Fitting a nanobody to the divalent-cation tolerance protein CutA

This site on CutA from Planctomycetia mixes aromatic rings with charged side chains, mostly acidic, and stretches of loop backbone. A binder has to cover the rings while compensating any polar groups it takes out of water.

The target sequence: MPGEIIQIVTTTSEKESAEKIGAQILNRRLGACVQISGPVESSYWWNGRIETAREYLCTIKTVKEKFAQVERTILETHPYDKPEILATAVVEISTDYKAWLMEQLKPVKKAAPVKEENS

The starting nanobody: QVQLVESGGGLVQPGGSLRLSCAASGFTISSYSMTWVRQAPGKGPEWIATIFSKGMISYADSTKGRFTISRDNAKNTLYLQMTSLKPEDTALYYCARETYWPHGGVTEDYRGPGTQVTVSS

Predicted complex (target, then binder):
């Protein structure tokens, strides 16, 4: 369970929203890779009827230990107040890709705490 | 008690501009998704723009590039800046507080009475 690789999916109505979420995840080193796919047609129950919507998937490759931080980051920016956020376990992963993935998740060294400038 | 009150509507010539305001009381506007909707006579409501609770913004295709949604958190007020107005923009414009659910489902928590915009020469 420790070091378990997961994929986290959230969905948005606009591609730009998925891009903004993905950028925050990468910038915080909470995901090694973000893939944005779609559009997809979502069919779902709403007020007793099946509704459809066009959505985009934002898929984040990360480790289980980071799920809570990823979830919080998504909730901070997501256009929906109650978004879909799901994790799927990766049961097998190639050795070299896992090594690369784990390297990308290492924390970025913080700047001095006076005035935030990242350069 | 939650209250939403729109203002800034009126008669304007084609090509003109207006800024609509939606003053909110009874809640903090920056904590919620806020939406402008318009309804022309004999038509159903038409979504115009939303500023989501977390700050992202979305526009309807019909008004994208001409209308700008914004908010002033200190004044607890939502705005719609409209430019390049056309006769087809004639409608009652109202603001609403909304909750967005998975896959884009929307519940309307509150709405204002609206302000009339009439675009005519």
């Amino acid at each position: 369970m420790p070091g378990e690789i997961i994929q986290i999916v959230t969905t948005t109505s606009e591609k730009e929203s998925a891009e903004k979420i993905g950028a925050q995840i990468l910038n915080r080193r909470l995901g090694a890779c973000v893939q944005i796919s779609g559009p997809v047609e979502s069919s779902y129950w709403w007020n007793g009827r099946i509704e459809t919507a066009r959505e985009y998937l934002c898929t984040i490759k990360t480790v289980k230990e980071k799920f809570a931080q990823v979830e919080r980051t998504i909730l901070e920016t997501h256009p929906y107040d109650k978004p879909e956020i799901l994790a799927t376990a990766v049961v097998e992963i190639s050795t070299d890709y896992k090594a690369w993935l784990m390297e990308q998740l290492k924390p970025v060294k913080k700047a001095a705490p006076v005035k935030e400038e990242n350069s | 008690q939650v209250q939403l009150v729109e203002s800034g509507g009126g008669l304007v010539q084609p090509g003109g501009s207006l800024r609509l305001s939606c003053a909110a009381s009874g809640f903090t506007i920056s904590s919620y998704s806020m939406t402008w909707v318009r309804q022309a006579p004999g038509k159903g409501p038409e979504w115009i723009a939303t500023i989501f609770s977390k700050g992202m913004i979305s526009y309807a295709d019909s008004t994208k590039g001409r209308f700008t949604i914004s908010r002033d958190n200190a004044k607890n007020t939502l705005y719609l800046q409209m430019t390049s107005l056309k006769p087809e923009d004639t409608a009652l414009y109202y603001c609403a507080r909304e909750t967005y659910w998975p896959h884009g489902g929307v519940t309307e928590d509150y709405r204002g009475p609206g302000t009339q915009v009439t675009v005519s020469s």

Numbering is sequential along each chain, with no antibody scheme. All structures and binding outcomes here are computed, not measured. Each mutant is made from, and compared with, the best design so far, the incumbent.

The first mutant is Ser33Ile+Gly104Glu. In the binder's CDR1, Ser33 grazes target Pro79 and Asp81, while the backbone of Gly104 in CDR3 hydrogen-bonds to target Tyr80. Predicted affinity drops sharply. No reliable pose emerges, so crowding by the larger side chains is only a guess.

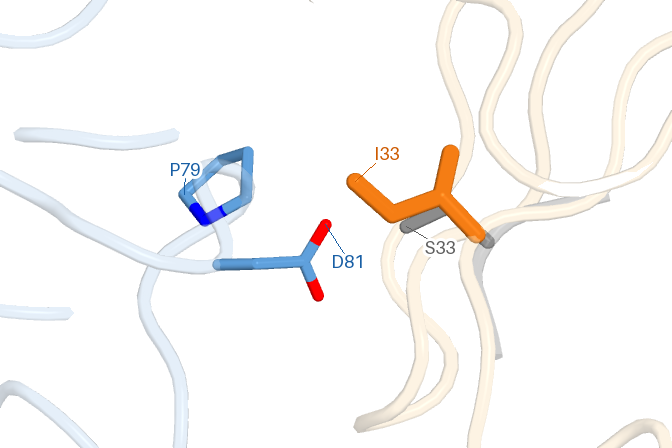
Ser33Ile is overlaid on the earlier pose, with the old side chain gray, the new one orange, and target Pro79 and Asp81 blue. The close-ups each come from a single predicted structure, whose polar contacts are dashed; some don't hold up in repeat predictions, and the text doesn't count them.

Thr99Ser+Trp101Met changes CDR3, where Thr99 rests against target Asp81 and Trp101 against target Trp46 and Lys82. The computed outcome is a decline. The new contacts are uncertain, but both replacements offer less surface for packing.

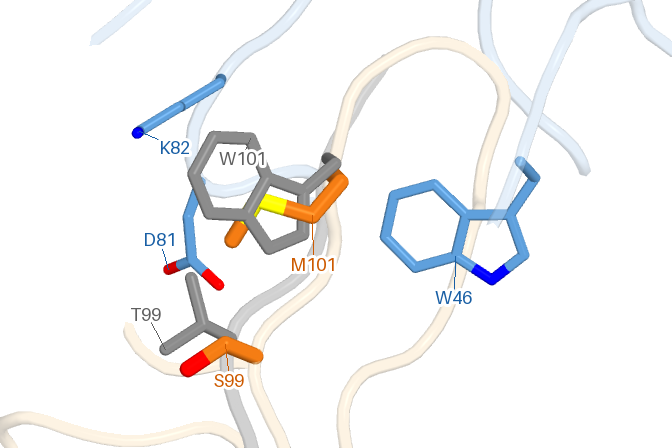
Thr99Ser+Trp101Met is shown with target Trp46, Asp81 and Lys82.

His103Glu+Gly104Ile replaces the glycine at target Tyr80 and a histidine that touches target Ser42 and Tyr44 and hydrogen-bonds to Glu55. The modelled interface is much worse than the incumbent's. The pose is unresolved, though a carboxylate facing Glu55 could well be repelled.

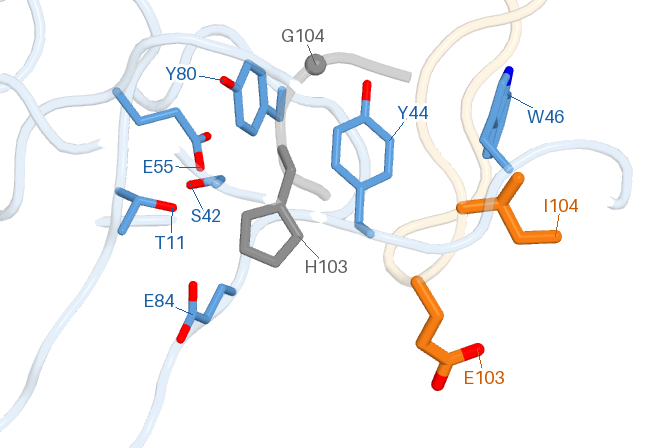
His103Glu+Gly104Ile is overlaid on the earlier pose near target Tyr44, Glu55 and Tyr80.

Ser33Gly+Phe52Tyr alters two neighbors of target Pro79: the serine skims it, and Phe52 in CDR2 lies against it. This mutant is predicted to underperform the incumbent. Without a dependable structure, added backbone flexibility and the new hydroxyl both remain possible causes.

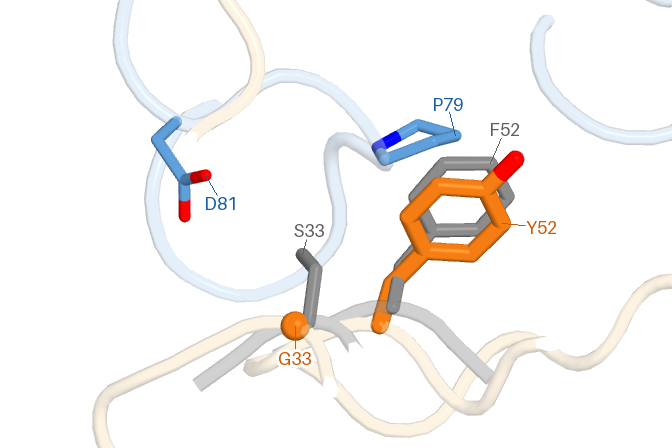
Ser33Gly+Phe52Tyr appears beside target Pro79 and Asp81.

Ser33His+Val106Leu enlarges two residues that make only glancing contact, the serine with target Pro79 and Asp81, the CDR3 valine with target Trp46. The computed verdict is greatly reduced binding. There are no trustworthy contacts to explain it.

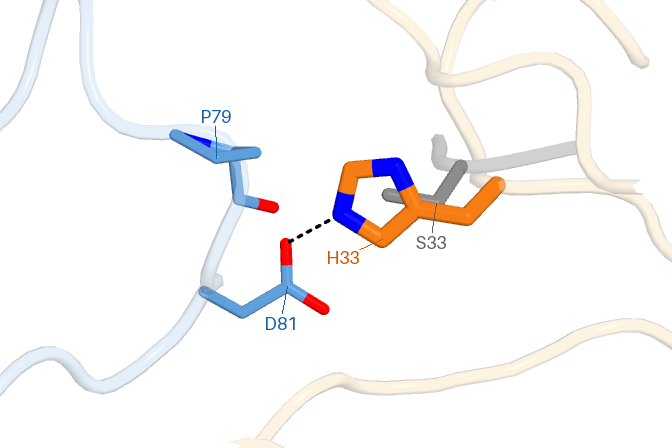
Ser33His is drawn with target Pro79 and Asp81.

Gly104Val+Gly105Met adds side chains where the binder's backbone bonds to target Tyr80 and brushes Tyr44 and Trp46. Predicted affinity falls steeply. The binder cannot be placed with confidence; perhaps the loop needs glycine's small size or unusual backbone angles.

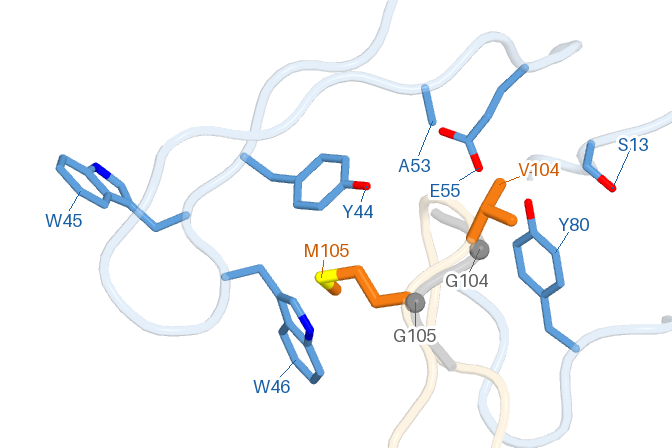
Gly104Val+Gly105Met is shown near target Tyr44, Trp46 and Tyr80.

Ser33Ala+Tyr100Arg changes the serine near target Pro79 and a CDR3 tyrosine that leans on target Tyr80 and pairs its backbone with Asp81 and Lys82. The modelled result is a large decline. No clear pose results, but arginine may be a poor substitute for the ring, even with an acid nearby.

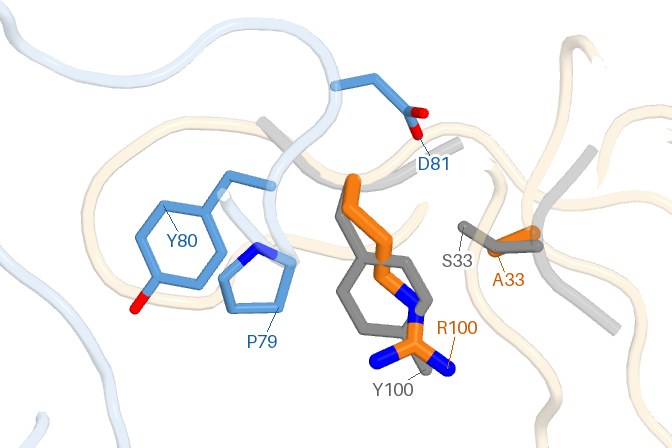
Ser33Ala+Tyr100Arg appears with target Pro79, Tyr80 and Asp81.

Tyr59His+Tyr100Phe alters a CDR2 residue that just reaches target Glu14 and takes the hydroxyl off the ring beside target Tyr80. The predicted interface is about equal to the incumbent's, so the starting design stays. His59 has no lasting contact, while Phe100 keeps the packing and backbone bonds, suggesting that the hydroxyl is dispensable.

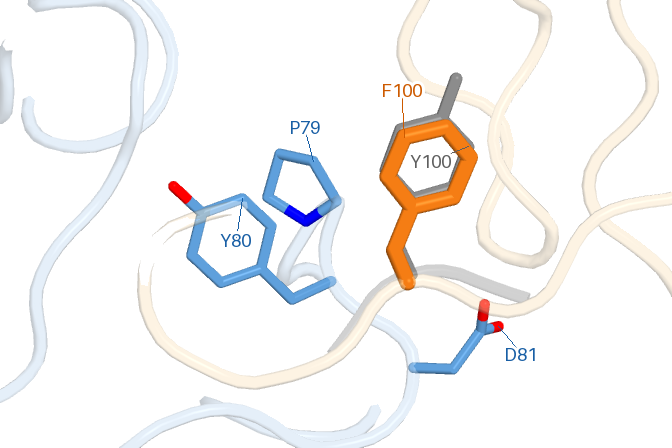
Tyr100Phe is drawn beside target Pro79, Tyr80 and Asp81.

His103Arg+Val106Leu replaces the histidine at target Ser42, Tyr44 and Glu55 and the valine near target Trp46. In the prediction, it badly underperforms the incumbent. Its placement is unclear. Arginine complements Glu55 in charge, so shape may matter more, although Leu106 could also be responsible.

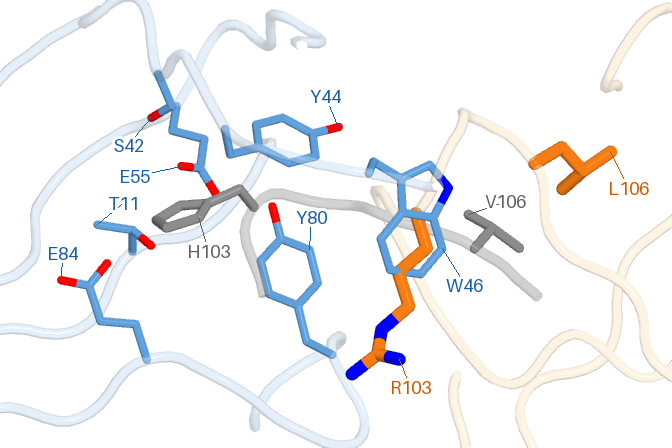
His103Arg+Val106Leu is overlaid on the earlier pose near target Tyr44, Trp46 and Glu55.

Met56Gln+Ser58Glu changes CDR2, where Met56 touches target Ser17, Lys20, Thr77 and Pro79, and Ser58 hydrogen-bonds to target Glu14. The computed verdict is improved binding, and this becomes the incumbent. Gln56 stays against Pro79 and bonds to the backbone of Thr77. Glu58 bonds to target Ser13, despite lying against the like-charged Glu14, and binder Lys54 gains a bond to the backbone of target His78 while leaving Glu76. Better polar pairing plausibly explains the gain, but neither change can be credited alone.

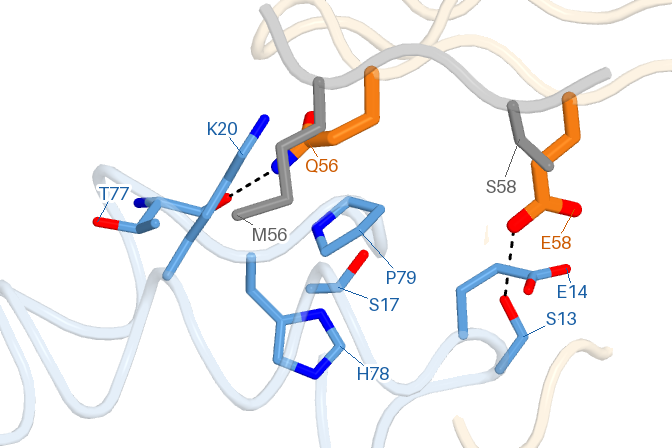
Met56Gln+Ser58Glu is shown with target Ser13, Glu14, Thr77 and Pro79.

Phe52Trp+Lys54Met replaces the ring on target Pro79 and a CDR2 lysine that bonds to the target backbone at Leu75, His78 and Tyr80. Expected affinity goes far down, with no reliable pose. Methionine's side chain cannot donate those hydrogen bonds, and tryptophan may fit poorly.

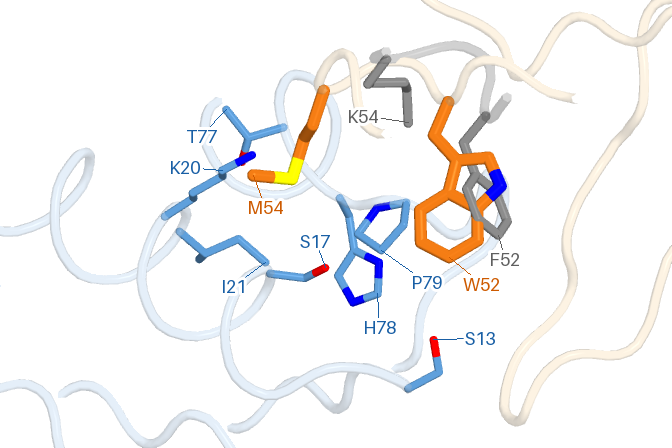
Phe52Trp+Lys54Met appears near target Thr77, His78 and Pro79.

Phe52Ile+Gly104Lys changes that same ring and the glycine bonded to target Tyr80. The predicted outcome is a severe decline. The geometry is uncertain, but the result again fits a position 104 that cannot accommodate a large side chain, whatever its charge.

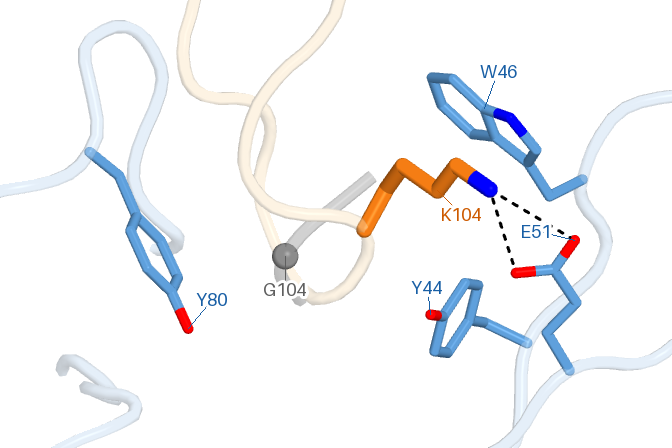
Gly104Lys is drawn with target Tyr44, Trp46, Glu51 and Tyr80.

Ile29Leu+Pro102Ala changes a CDR1 residue with no persistent target contact and a CDR3 proline lying against target Lys82, Pro83 and Glu84. The modelled interface is better than the incumbent's, and both changes are kept. Leu29 still makes no steady contact, while Ala102 forms a backbone-to-backbone hydrogen bond with Lys82. Alanine has the amide hydrogen that proline lacks, a likely explanation, though Leu29 may contribute indirectly. Among other shifts, binder Phe52 reaches target Tyr80, the backbone of binder Val106 bonds to target Trp46, and binder Gly104 loses its bond to Tyr80.

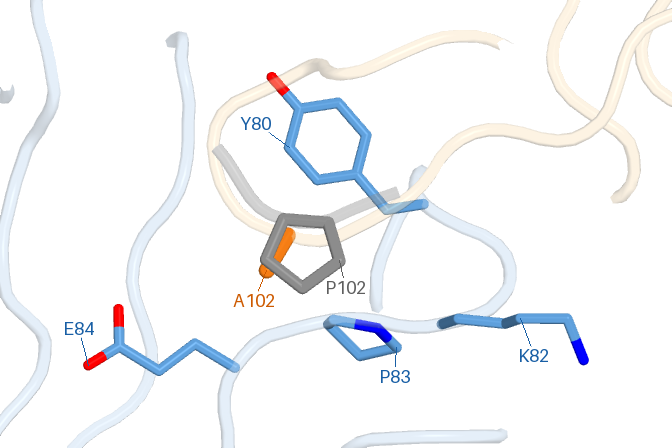
Pro102Ala is shown beside target Tyr80, Lys82, Pro83 and Glu84.

Glu98Ala+Trp101Tyr removes a CDR3 acid at the fringe of target Asp81 and shrinks the ring against target Trp46 and Lys82. This mutant is predicted to outperform the incumbent and replaces it. Tyr101 keeps the same partners, and Ala98 remains marginal. The contacts do not explain the gain, though less repulsion from Asp81 is plausible.

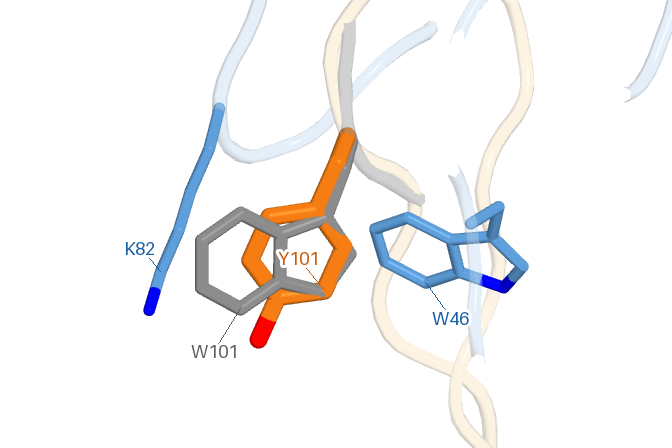
Trp101Tyr appears with target Trp46 and Lys82.

Gln56Glu+Ile57Thr changes the glutamine at target Thr77 and Pro79, plus a neighbor with no regular target contact. The computed verdict is essentially unchanged binding, so neither is kept. Thr57 stays out of steady contact. Glu56 remains on Pro79 and bonds to target Ser17 instead of Thr77, perhaps an even trade.

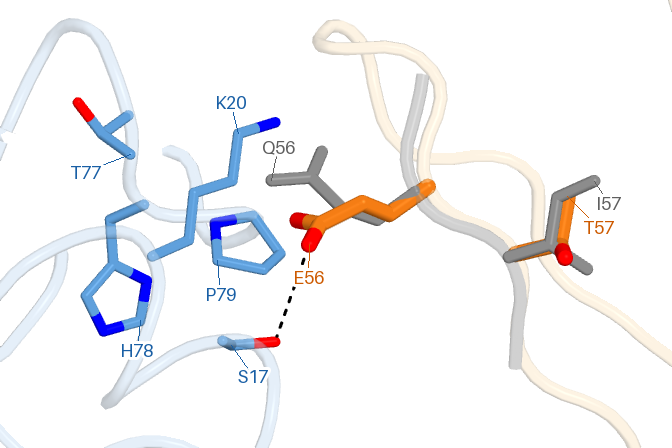
Gln56Glu+Ile57Thr is drawn near target Ser17, Thr77 and Pro79.

Phe52Leu+Gln56Leu replaces the ring on target Pro79 and Tyr80 and the amide bonded to target Thr77. Predicted affinity goes down. Both leucines keep their packing partners, but the Thr77 bond disappears, as does the bond from binder Lys54 to the backbone of Tyr80. New packing in CDR3 apparently does not compensate.

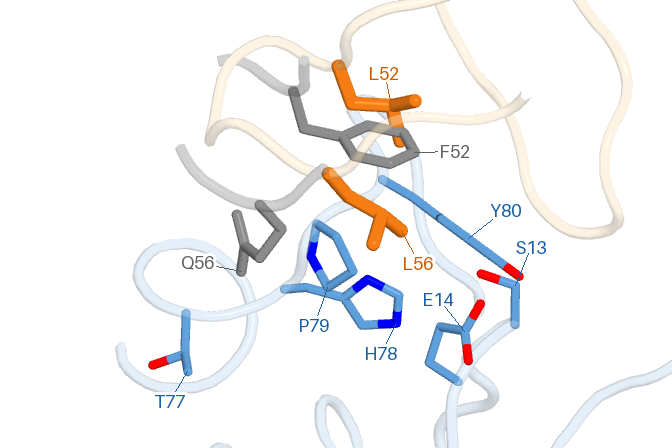
Phe52Leu+Gln56Leu is shown with target Thr77, Pro79 and Tyr80.

Thr99Asp+Tyr100His changes the residues resting on target Asp81 and Tyr80, respectively. The modelled outcome is a large decline. His100 preserves the packing and backbone bonds. Asp99 forms a salt bridge with target Lys82 but sits close to Asp81, which loses its hydrogen bond to binder Ser53. Repulsion between the acids may outweigh the bridge.

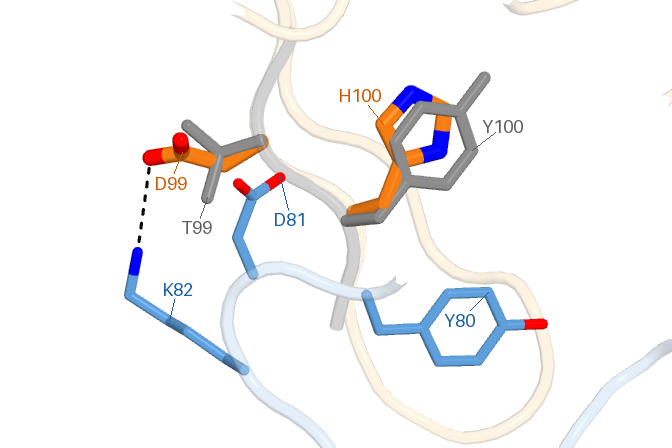
Thr99Asp+Tyr100His appears beside target Tyr80, Asp81 and Lys82.

Tyr100Asn+Val106Trp replaces the ring on target Tyr80 and the valine whose backbone bonds to target Trp46. The predicted interface is worse than the incumbent's. Asn100 retains the tyrosine's contacts, but Trp106 only skims Trp46, and binder Ser53 again lets go of target Asp81. Those lost bonds and the smaller surface at 100 may all contribute.

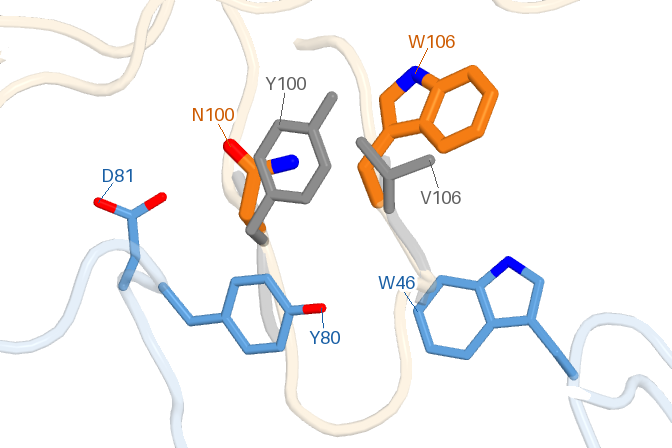
Tyr100Asn+Val106Trp is drawn with target Trp46, Tyr80 and Asp81.

The best design is therefore Ile29Leu+Met56Gln+Ser58Glu+Glu98Ala+Trp101Tyr+Pro102Ala. It is predicted to bind far better than the start, with moderate confidence in the modelled interface.

Its sequence: QVQLVESGGGLVQPGGSLRLSCAASGFTLSSYSMTWVRQAPGKGPEWIATIFSKGQIEYADSTKGRFTISRDNAKNTLYLQMTSLKPEDTALYYCARATYYAHGGVTEDYRGPGTQVTVSS

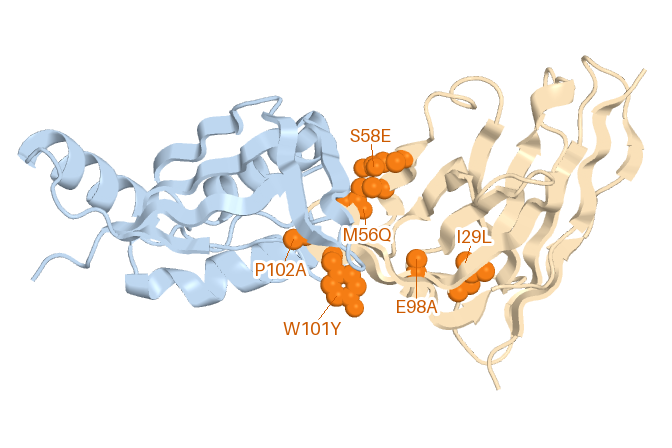
The final complex shows the target in pale blue and the binder in pale orange, with side chains that differ from the start as orange spheres.

The predictions favor a binder that grips the target from Leu75 to Glu84, with many of its hydrogen bonds going to the target's backbone. In CDR2, that means a phenyl ring at 52 against target Pro79 and Tyr80, serine at 53 for target Asp81, lysine at 54 as a donor to the backbone, and hydrogen-bonding side chains at 56 and 58. In CDR3, they favor neutral residues at 98 and 99, tyrosine or phenylalanine at 100, an aromatic at 101, and alanine with its free backbone amide at 102. Binder His103 covers target Tyr44 and Glu55, while binder Val106 and Thr107 meet target Trp46.

They disfavor an acid at 99, charged replacements at 103, large side chains at 104, and the substitutions tried at 33, 52, 54 and 106. Because the changes all came in pairs, each preference for a single position remains an inference.